The target is a YdhG-like domain-containing protein from a bacterium of the Terrabacteria group. The site is mostly helical, with neighbouring loops and strands, and mixes hydrophobic and charged side chains.

Target sequence: MTDRPPTDRAEATARIDAILAALPDDQQAALRSLRELVAATAPEAEEAISYGVPAFRYHGRSLVGYAGAKAHCSFFPMSGSILDGHREALKAFDMAKGTVRFTPARPLPGDVVIAIVRERMAEIDAARR

Starting binder, an antibody Fv: VH: EVQLVQSGAEVKKPGESLKISCKGSGYKFAFFPIAWVRQMPGKGLEWMGMIWPVYRVTRYSPSFQGQVTISADKSITTAYLQWSSLKASDTAMYYCARGTRLSSGGYDYWGQGTLVTVSS VL: DIVMTQTPLSSPVTLGQPASISCRSSQSLQTSNGNNYLSWLQQRPGQPPRLLIYKASNRLSGVPDRFSGSGAGTDFTLKISRVEAEDVGVYYCMQSLELPVTFGGGTKVEIK

Computed backbone of the complex, before any changes:
């Protein structure tokens, strides 16, 4: 009675794999690399589909998301204030409300990705107190 | 098609420096992490650390933090493992491996190994 | 660090008979999305390790179907349904849930 498997969680990872596999080779490789860096930074986070895109959730809250589009890749920090705090480090990247765009030829700086993920985890942890 | 080719065997003395290499081919090198794994003679496998070449991000096992340096040169698709001062206890086989945690869930391609012998 | 414990240490088997290798982790390798980050490696004598099974039960392309993985959480099993001469070697379980990646101590499969 108590061992109902979380089939929708396994489905989310499989759906993300399918979404990424359908992208052009360079975008697929870049987004899989980003996915792995986020997963390594936030090992407790779970994969999900949020707002129609691949994402991670941390303690039931959206952590970050990512997507491929026609001409670019997108990273969604899920917090406009966190993204704004990195504007100088990301000045070479096209930024919009809550989104930073990158390409396989110009990936996001790894230290900035790590910082954003950690700041979002801290934001979620603080909101849970 | 995917290959990881490591530099040849080394015979060194304690206190000497060493840098061994792992050249990847047949895939988008920069976008896959490379790990280094030690196997002491007659012993099991030990994860030393890894690098994401695209991000220049490294992670080390606590047992190897400060003992070795992991690096990569994307322009020649090569990862490196480096000691500033070898010890006799560094005598081992060293493997590089490619893989991802989420996609394949493991290390799907391995180099042939580099035997390092450190003796006085 | 997640400790991985393999049993048995040695598994001598008659050719054509099954072999079974157990791996236990000190904490669950299952994430909230249901994946178990446990892999099985084979190391034939004088060769580098080779991935057989990933995410507990997924056989890598090119691995014979006599190899199967099962288990979840903290307990995992690798089975070889009919051992062949080429299966001689050391088998390692490996967790990739958390860094550092850690391995079991290995199980030597040999023909008696």
């Amino acid at each position: 009675m108590t061992d109902r498997p979380p089939t929708d969680r396994a489905e989310a990872t499989a759906r993300i794999d399918a979404i990424l596999a359908a992208l052009p080779d360079d975008q697929q490789a870049a987004l899989r690399s980003l996915r792995e860096l986020v997963a390594a930074t936030a090992p407790e986070a779970e994969e999900a589909i949020s707002y129609g895109v691949p994402a991670f959730r941390y303690h039931g809250r959206s952590l970050v998301g990512y997507a491929g589009a026609k001409a670019h890749c997108s990273f969604f920090p899920m917090s406009g204030s966190i993204l704004d705090g990195h504007r100088e480090a990301l000045k070479a990247f096209d930024m919009a409300k809550g989104t930073v765009r990158f390409t396989p030829a110009r990936p996001l700086p790894g230290d900035v990705v790590i910082a954003i993920v950690r700041e979002r985890m801290a934001e979620i942890d603080a909101a849970r107190r | 098609e995917v290959q990881l080719v490591q530099s040849g065997a080394e015979v060194k003395k304690p206190g000497e420096s060493l840098k061994i290499s792992c050249k990847g081919s047949g895939y988008k090198f920069a976008f896959f992490p490379i790990a280094w794994v030690r196997q002491m003679p007659g012993k099991g496998l030990e994860w030393m650390g890894m690098i994401w070449p695209v991000y220049r991000v490294t992670r080390y096992s606590p047992s190897f933090q400060g003992q070795v340096t992991i690096s990569a040169d994307k322009s020649i698709t090569t990862a490196y493992l480096q000691w500033s001062s070898l010890k006799a206890s560094d005598t081992a086989m060293y493997y590089c491996a490619r893989g991802t945690r989420l996609s394949s869930g493991g290390y799907d391609y391995w180099g042939q190994g580099t035997l390092v012998t450190v003796s006085s | 660090d997640i400790v991985m414990t393999q049993t048995p240490l040695s598994s001598p088997v008659t050719l054509g008979q099954p072999a079974s290798i157990s791996c236990r982790s000190s904490q669950s390798l299952q994430t909230s999305n249901g994946n178990n980050y446990l892999s099985w490696l084979q190391q034939r004598p004088g060769q580098p390790p080779r991935l057989l099974i990933y995410k507990a039960s997924n056989r890598l392309s090119g691995v014979p179907d006599r190899f199967s993985g099962s288990g979840a959480g903290t307990d995992f099993t690798l089975k070889i349904s009919r051992v062949e001469a080429e299966d001689v070697g050391v088998y390692y379980c490996m967790q990739s849930l958390e860094l550092p990646v850690t391995f079991g101590g290995g199980t030597k499969v040999e023909i008696k």

Residues are numbered sequentially along each chain, not by an antibody scheme. All structures and binding effects here are model predictions, and experiments might show something different. Each mutant is made from the running best, initially the starting binder, and compared with it.

## Heavy-chain S103A

What happens when S103A removes a hydroxyl from CDR-H3?

Result: Predicted binding is weaker. The serine hydrogen-bonds to target E36 through its backbone, and the mutant cannot be placed with confidence. Alanine has the same backbone, so that contact does not explain the loss.

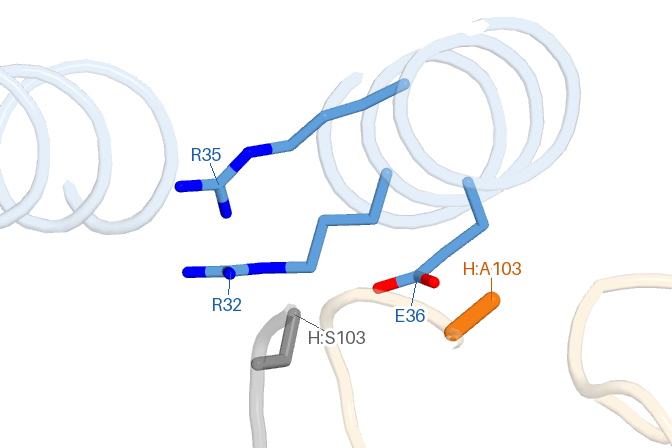
Heavy-chain S103A is overlaid on the earlier pose, with the old side chain gray, the new one orange, and target R32, R35 and E36 blue. In every panel, a dashed line is a polar contact in that particular model; some don't hold up in repeat predictions, and the text doesn't count them.

## Heavy-chain L102G

How does L102G, which removes a CDR-H3 side chain, fare?

Result: It is predicted to be deleterious. Leucine rests against target R35 and A39 while its backbone bonds to E36. No reliable pose emerges for glycine, which presumably gives up that packing.

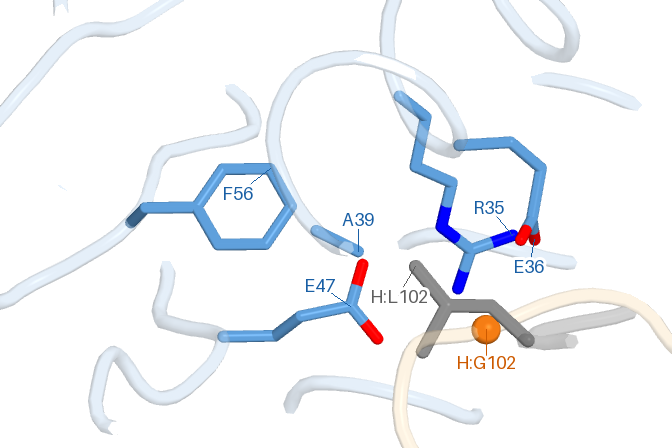
Heavy-chain L102G is shown with target R35, E36 and A39.

## Heavy-chain T100R

What does a positive charge at the start of CDR-H3 do in T100R?

Result: The mutant is a poorer predicted binder. Threonine only grazes target E36. Arginine could in principle pair with that acid, but its placement is uncertain, and it may be too long for the space.

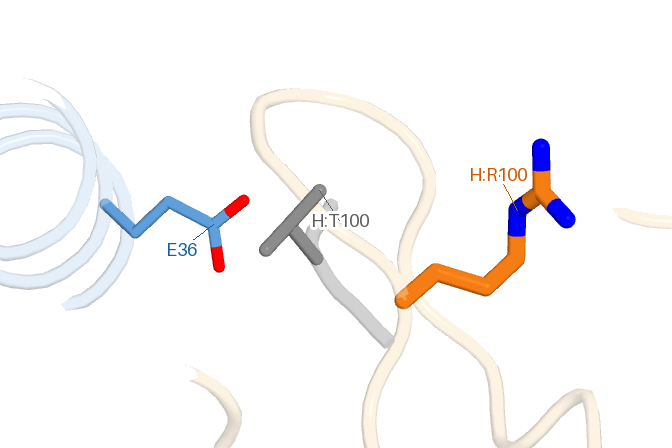
Heavy-chain T100R appears beside target E36.

## Heavy-chain L102T

What if L102T puts a short, polar side chain in leucine's place?

Result: This is expected to be a weaker binder. Its pose is unresolved, but threonine probably lacks the reach to cover target R35 and A39 as leucine does.

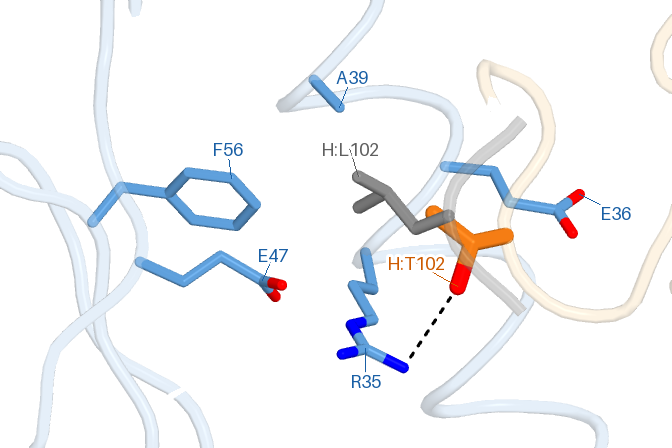
Target R35, E36 and A39 are drawn around heavy-chain L102T.

## Heavy-chain L102A

And L102A, with a methyl group at the same position?

Result: Predicted binding is much weaker. The model settles on no dependable arrangement, and lost packing against target R35 and A39 is again the likely cause. The contacts do not explain why alanine costs more than glycine.

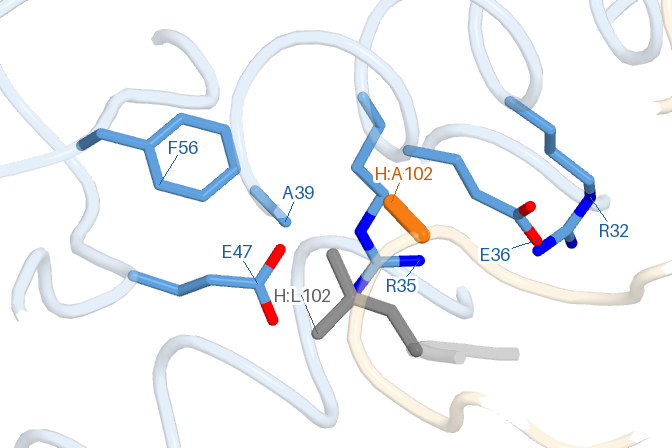
Heavy-chain L102A is seen with target R32, R35, E36 and A39.

## Heavy-chain T100Q

What follows when T100Q introduces a neutral amide?

Result: The mutation is predicted to be beneficial and joins the running best. Glutamine packs against target E36, which threonine hardly reaches. Elsewhere, heavy-chain Y55 gains packing with target L34 and L108, while heavy-chain K28 leaves target A29. Glutamine may supply useful reach without arginine's bulk or charge.

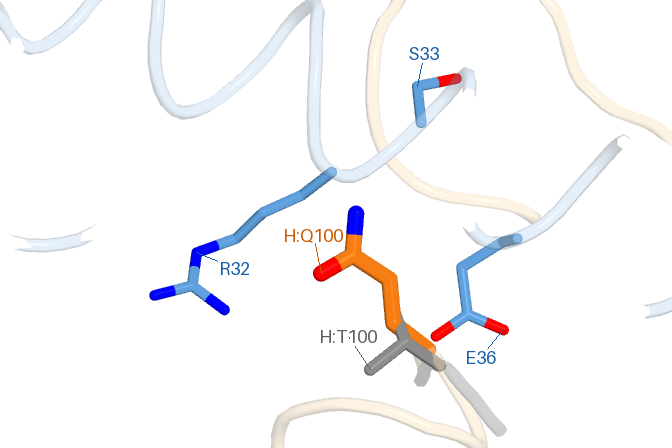
Heavy-chain T100Q is shown with target R32, S33 and E36.

## Heavy-chain R101Y

Next door in CDR-H3, what is the effect of R101Y?

Result: The mutant is a far poorer predicted binder. Arginine hydrogen-bonds to target E36 through its backbone, and the tyrosine version has no trustworthy pose. A backbone bond alone cannot explain this, though a positive charge near the acid may matter, or the ring may fit badly.

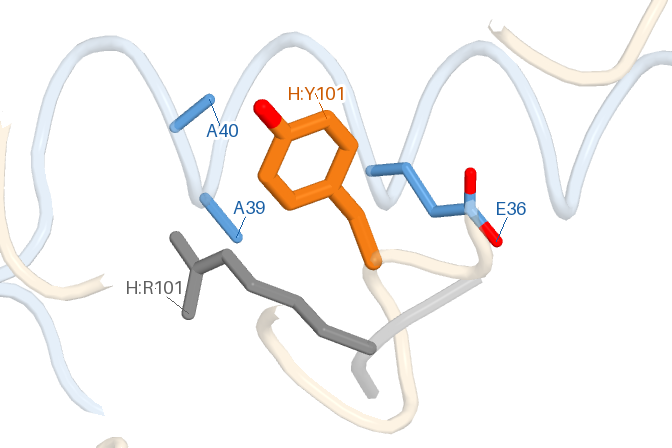
Heavy-chain R101Y appears with target E36, A39 and A40.

## Heavy-chain W52L

How does W52L, exchanging an aromatic for an aliphatic side chain in CDR-H2, turn out?

Result: It is predicted to be strongly deleterious. Tryptophan lies on target L37 and A40, a hydrophobic patch of helix. The mutant's position is uncertain, but leucine is plausibly too small to replace the broad indole ring.

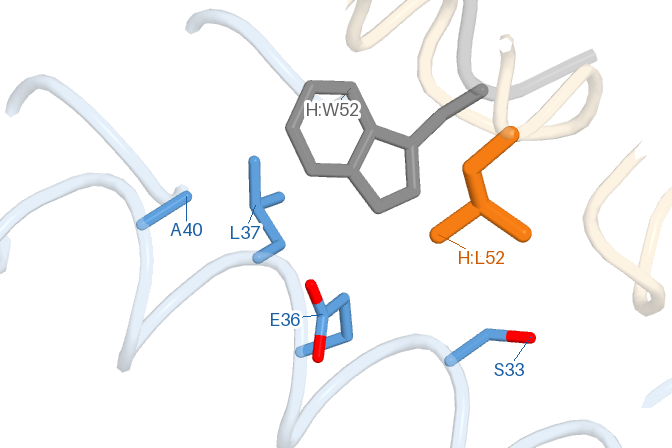
Target S33, E36, L37 and A40 are drawn near heavy-chain W52L.

## Light-chain S32N

What does S32N change in CDR-L1?

Result: It is predicted to be neutral, so serine stays. In the running best, serine packs against target E46 and hydrogen-bonds to it. Asparagine does both and adds a backbone bond to target R9, while heavy-chain Y55 loses target L108. Either small polar residue appears to suit this spot.

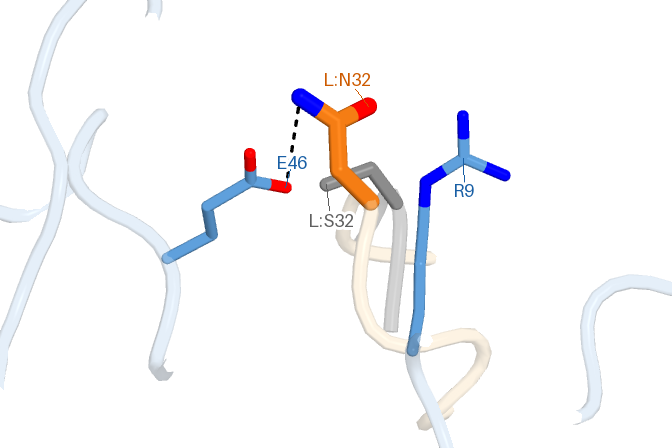
Light-chain S32N is shown with target R9 and E46.

## Heavy-chain K28R

What comes of K28R, swapping one basic residue for another in CDR-H1?

Result: Predicted binding is about the same, and lysine is kept. Lysine lies against target D25, whereas arginine lies against D26, and heavy-chain Y55 again loses target L108. Both side chains offer a positive charge to this acidic pair, which may make them interchangeable.

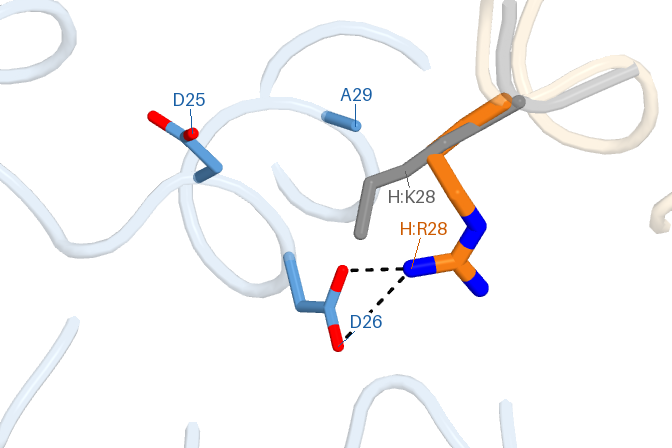
Heavy-chain K28R appears with target D25, D26 and A29.

## Heavy-chain V57T

V57T replaces a methyl with a hydroxyl in CDR-H2; what is the effect?

Result: The mutant is expected to be a weaker binder. Valine sits against target G110 and I114, but threonine only brushes these and D111, suggesting a preference for nonpolar surface. The pose also shifts. Heavy-chain F31 trades target A30 and S33 for Q28, and heavy-chain Y55 loses its bond to the backbone of target L34. A new salt bridge from heavy-chain K28 to target D25 and a backbone bond from heavy-chain A30 to target S33 apparently do not compensate.

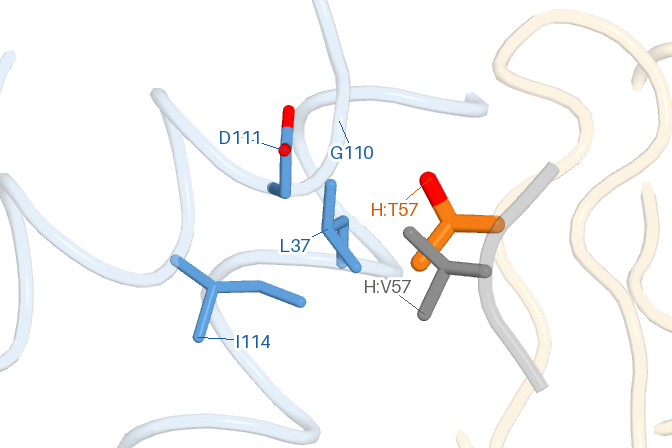
Heavy-chain V57T is seen with target L37, G110, D111 and I114.

## Heavy-chain L102H

How does an imidazole ring behave in L102H?

Result: This mutation is predicted to be neutral, and leucine remains. In the running best, leucine packs against target R35, E36 and A39. Histidine gives up A39 but keeps the rest, including the backbone bond to E36, and adds a side-chain hydrogen bond to that acid. Its similar size and new bond may offset the lost packing.

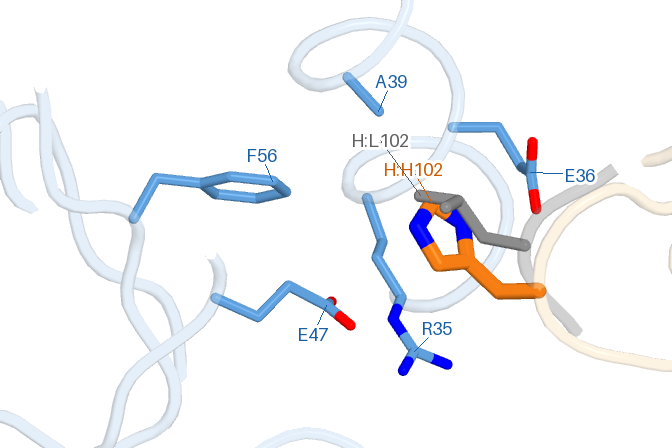
Heavy-chain L102H is shown with target R35, E36 and A39.

## Heavy-chain S103I

What happens with the branched, hydrophobic side chain of S103I?

Result: Predicted binding is far weaker. In the running best, serine hydrogen-bonds to target R32. No convincing pose is found for isoleucine, which, like alanine, lacks the hydroxyl and may also crowd the interface.

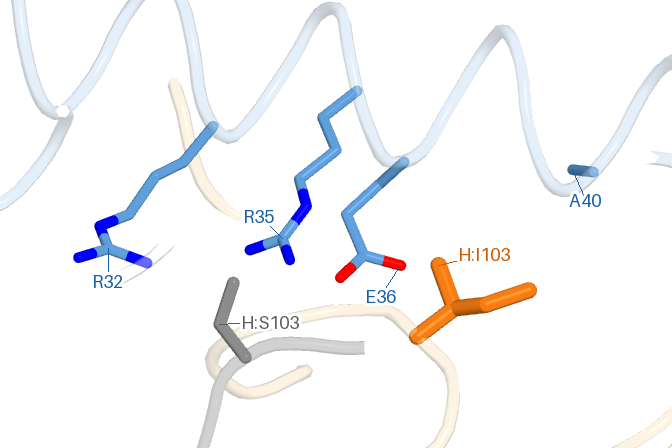
Heavy-chain S103I is overlaid on the earlier pose, beside target R32, R35, E36 and A40.

## Heavy-chain L102W

What does the largest side chain do in L102W?

Result: It makes a poorer predicted binder. Tryptophan keeps the backbone bond to target E36 and the packing with R35, and reaches T13, but loses leucine's packing with E36 and A39. Together, the mutants here suggest that a medium-sized side chain fits best.

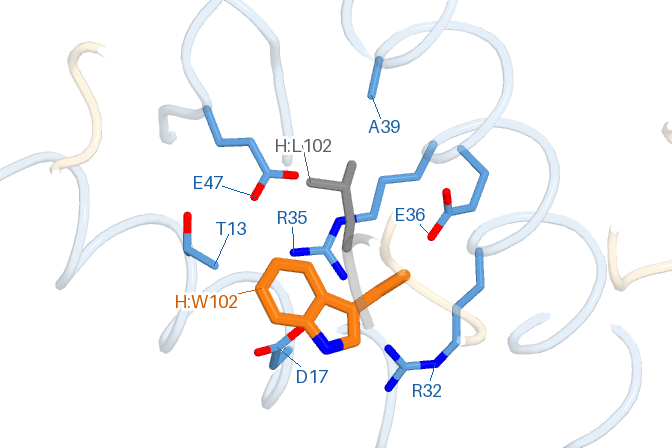
Target T13, R35, E36 and A39 are drawn around heavy-chain L102W.

## Heavy-chain K28E

What if K28E reverses the charge in CDR-H1?

Result: This is expected to be a much weaker binder. Lysine contacts target D25, while the mutant cannot be reliably positioned. Repulsion from target D25 and D26 is a likely reason, consistent with arginine being tolerated.

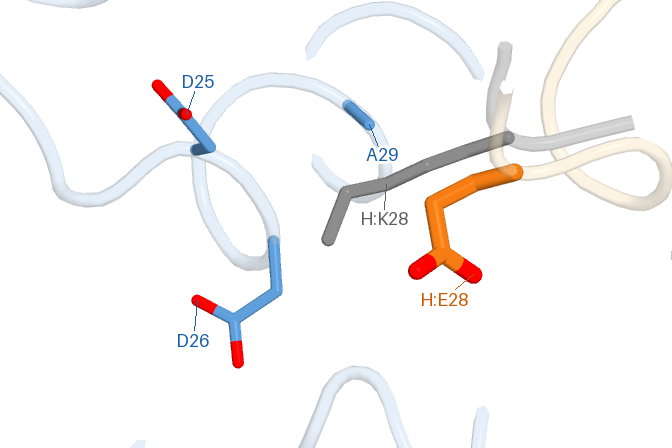
Heavy-chain K28E is shown with target D25, D26 and A29.

## Heavy-chain V57S

How does the small, polar side chain of V57S compare with valine?

Result: It is predicted to be strongly deleterious. The pose is uncertain, but serine probably forfeits valine's packing with target G110 and I114. It has even less nonpolar surface than threonine, which would fit the larger loss.

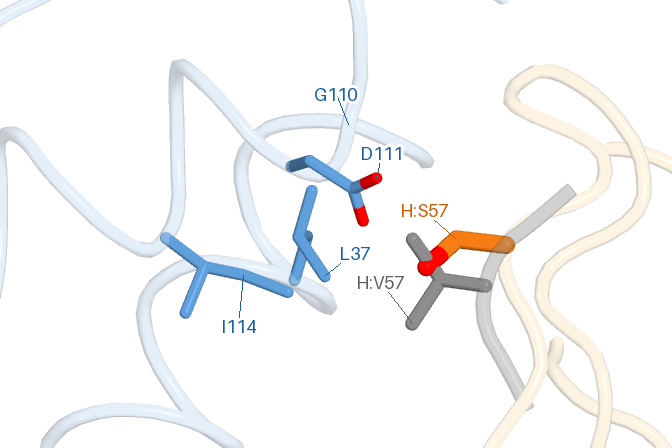
Heavy-chain V57S appears with target L37, G110, D111 and I114.

## Heavy-chain F31I

What follows when F31I replaces a CDR-H1 ring with a branched side chain?

Result: Predicted binding is much stronger, and the mutant becomes the running best. Phenylalanine contacts target A29, A30, S33 and P104, whereas isoleucine sits against A29 and R32 in a shifted pose. Heavy-chain A30 gains a backbone bond to target S33, and heavy-chain F32 and V54 gain packing with target E36 and S33, respectively. Heavy-chain Y55 loses its bond to the backbone of target L34 and its packing with L108 and G110. The smaller side chain may let neighbouring residues settle more closely onto the helix.

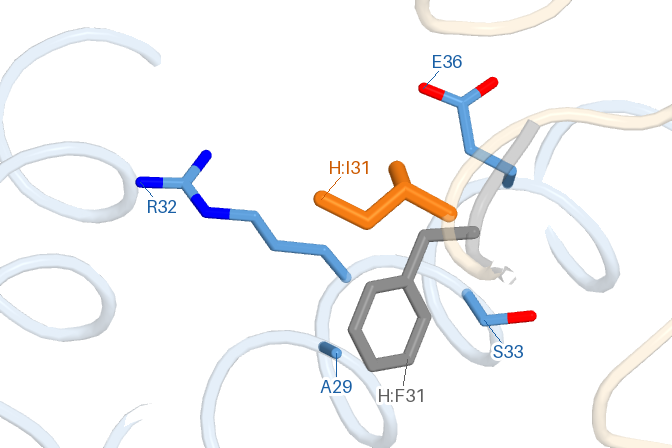
Heavy-chain F31I is shown with target A29, R32, S33 and E36, with the old binder overlaid on the new pose.

## What the target wants

The best design overall carries heavy-chain T100Q+F31I and is a far better predicted binder than the start, with a confidently modelled interface.

Final sequence: VH: EVQLVQSGAEVKKPGESLKISCKGSGYKFAIFPIAWVRQMPGKGLEWMGMIWPVYRVTRYSPSFQGQVTISADKSITTAYLQWSSLKASDTAMYYCARGQRLSSGGYDYWGQGTLVTVSS VL: DIVMTQTPLSSPVTLGQPASISCRSSQSLQTSNGNNYLSWLQQRPGQPPRLLIYKASNRLSGVPDRFSGSGAGTDFTLKISRVEAEDVGVYYCMQSLELPVTFGGGTKVEIK

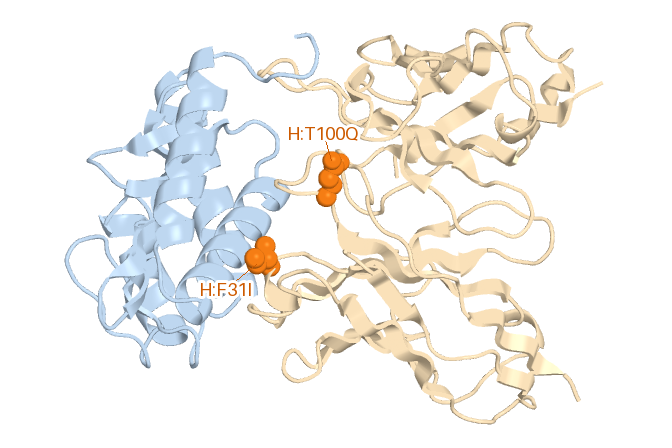
The final complex has the target in pale blue, the binder in pale orange, and the side chains of heavy-chain T100Q+F31I as orange spheres.

The predictions favor heavy-chain loops fitted closely to the target helix spanning A29 to A40. In the heavy chain, that means isoleucine over phenylalanine at 31, glutamine at 100, arginine retained at 101, medium-sized leucine or histidine at 102, and small, polar serine at 103. Heavy-chain W52, Y55 and V57 cover the hydrophobic surface around target L37, with a broad ring favored at 52 and a nonpolar side chain at 57.

At the rim, the predictions favor a positive charge at heavy-chain 28, whose lysine ends in a salt bridge with target D25, and accept serine or asparagine at light-chain 32. Heavy-chain R59 pairs with target D111, though it, like Y55, is untested by mutation.

The heavy-chain changes the predictions argue against are an acid at 28, leucine at 52, polar residues at 57, arginine at 100, tyrosine at 101, small or very large residues at 102, and nonpolar replacements at 103.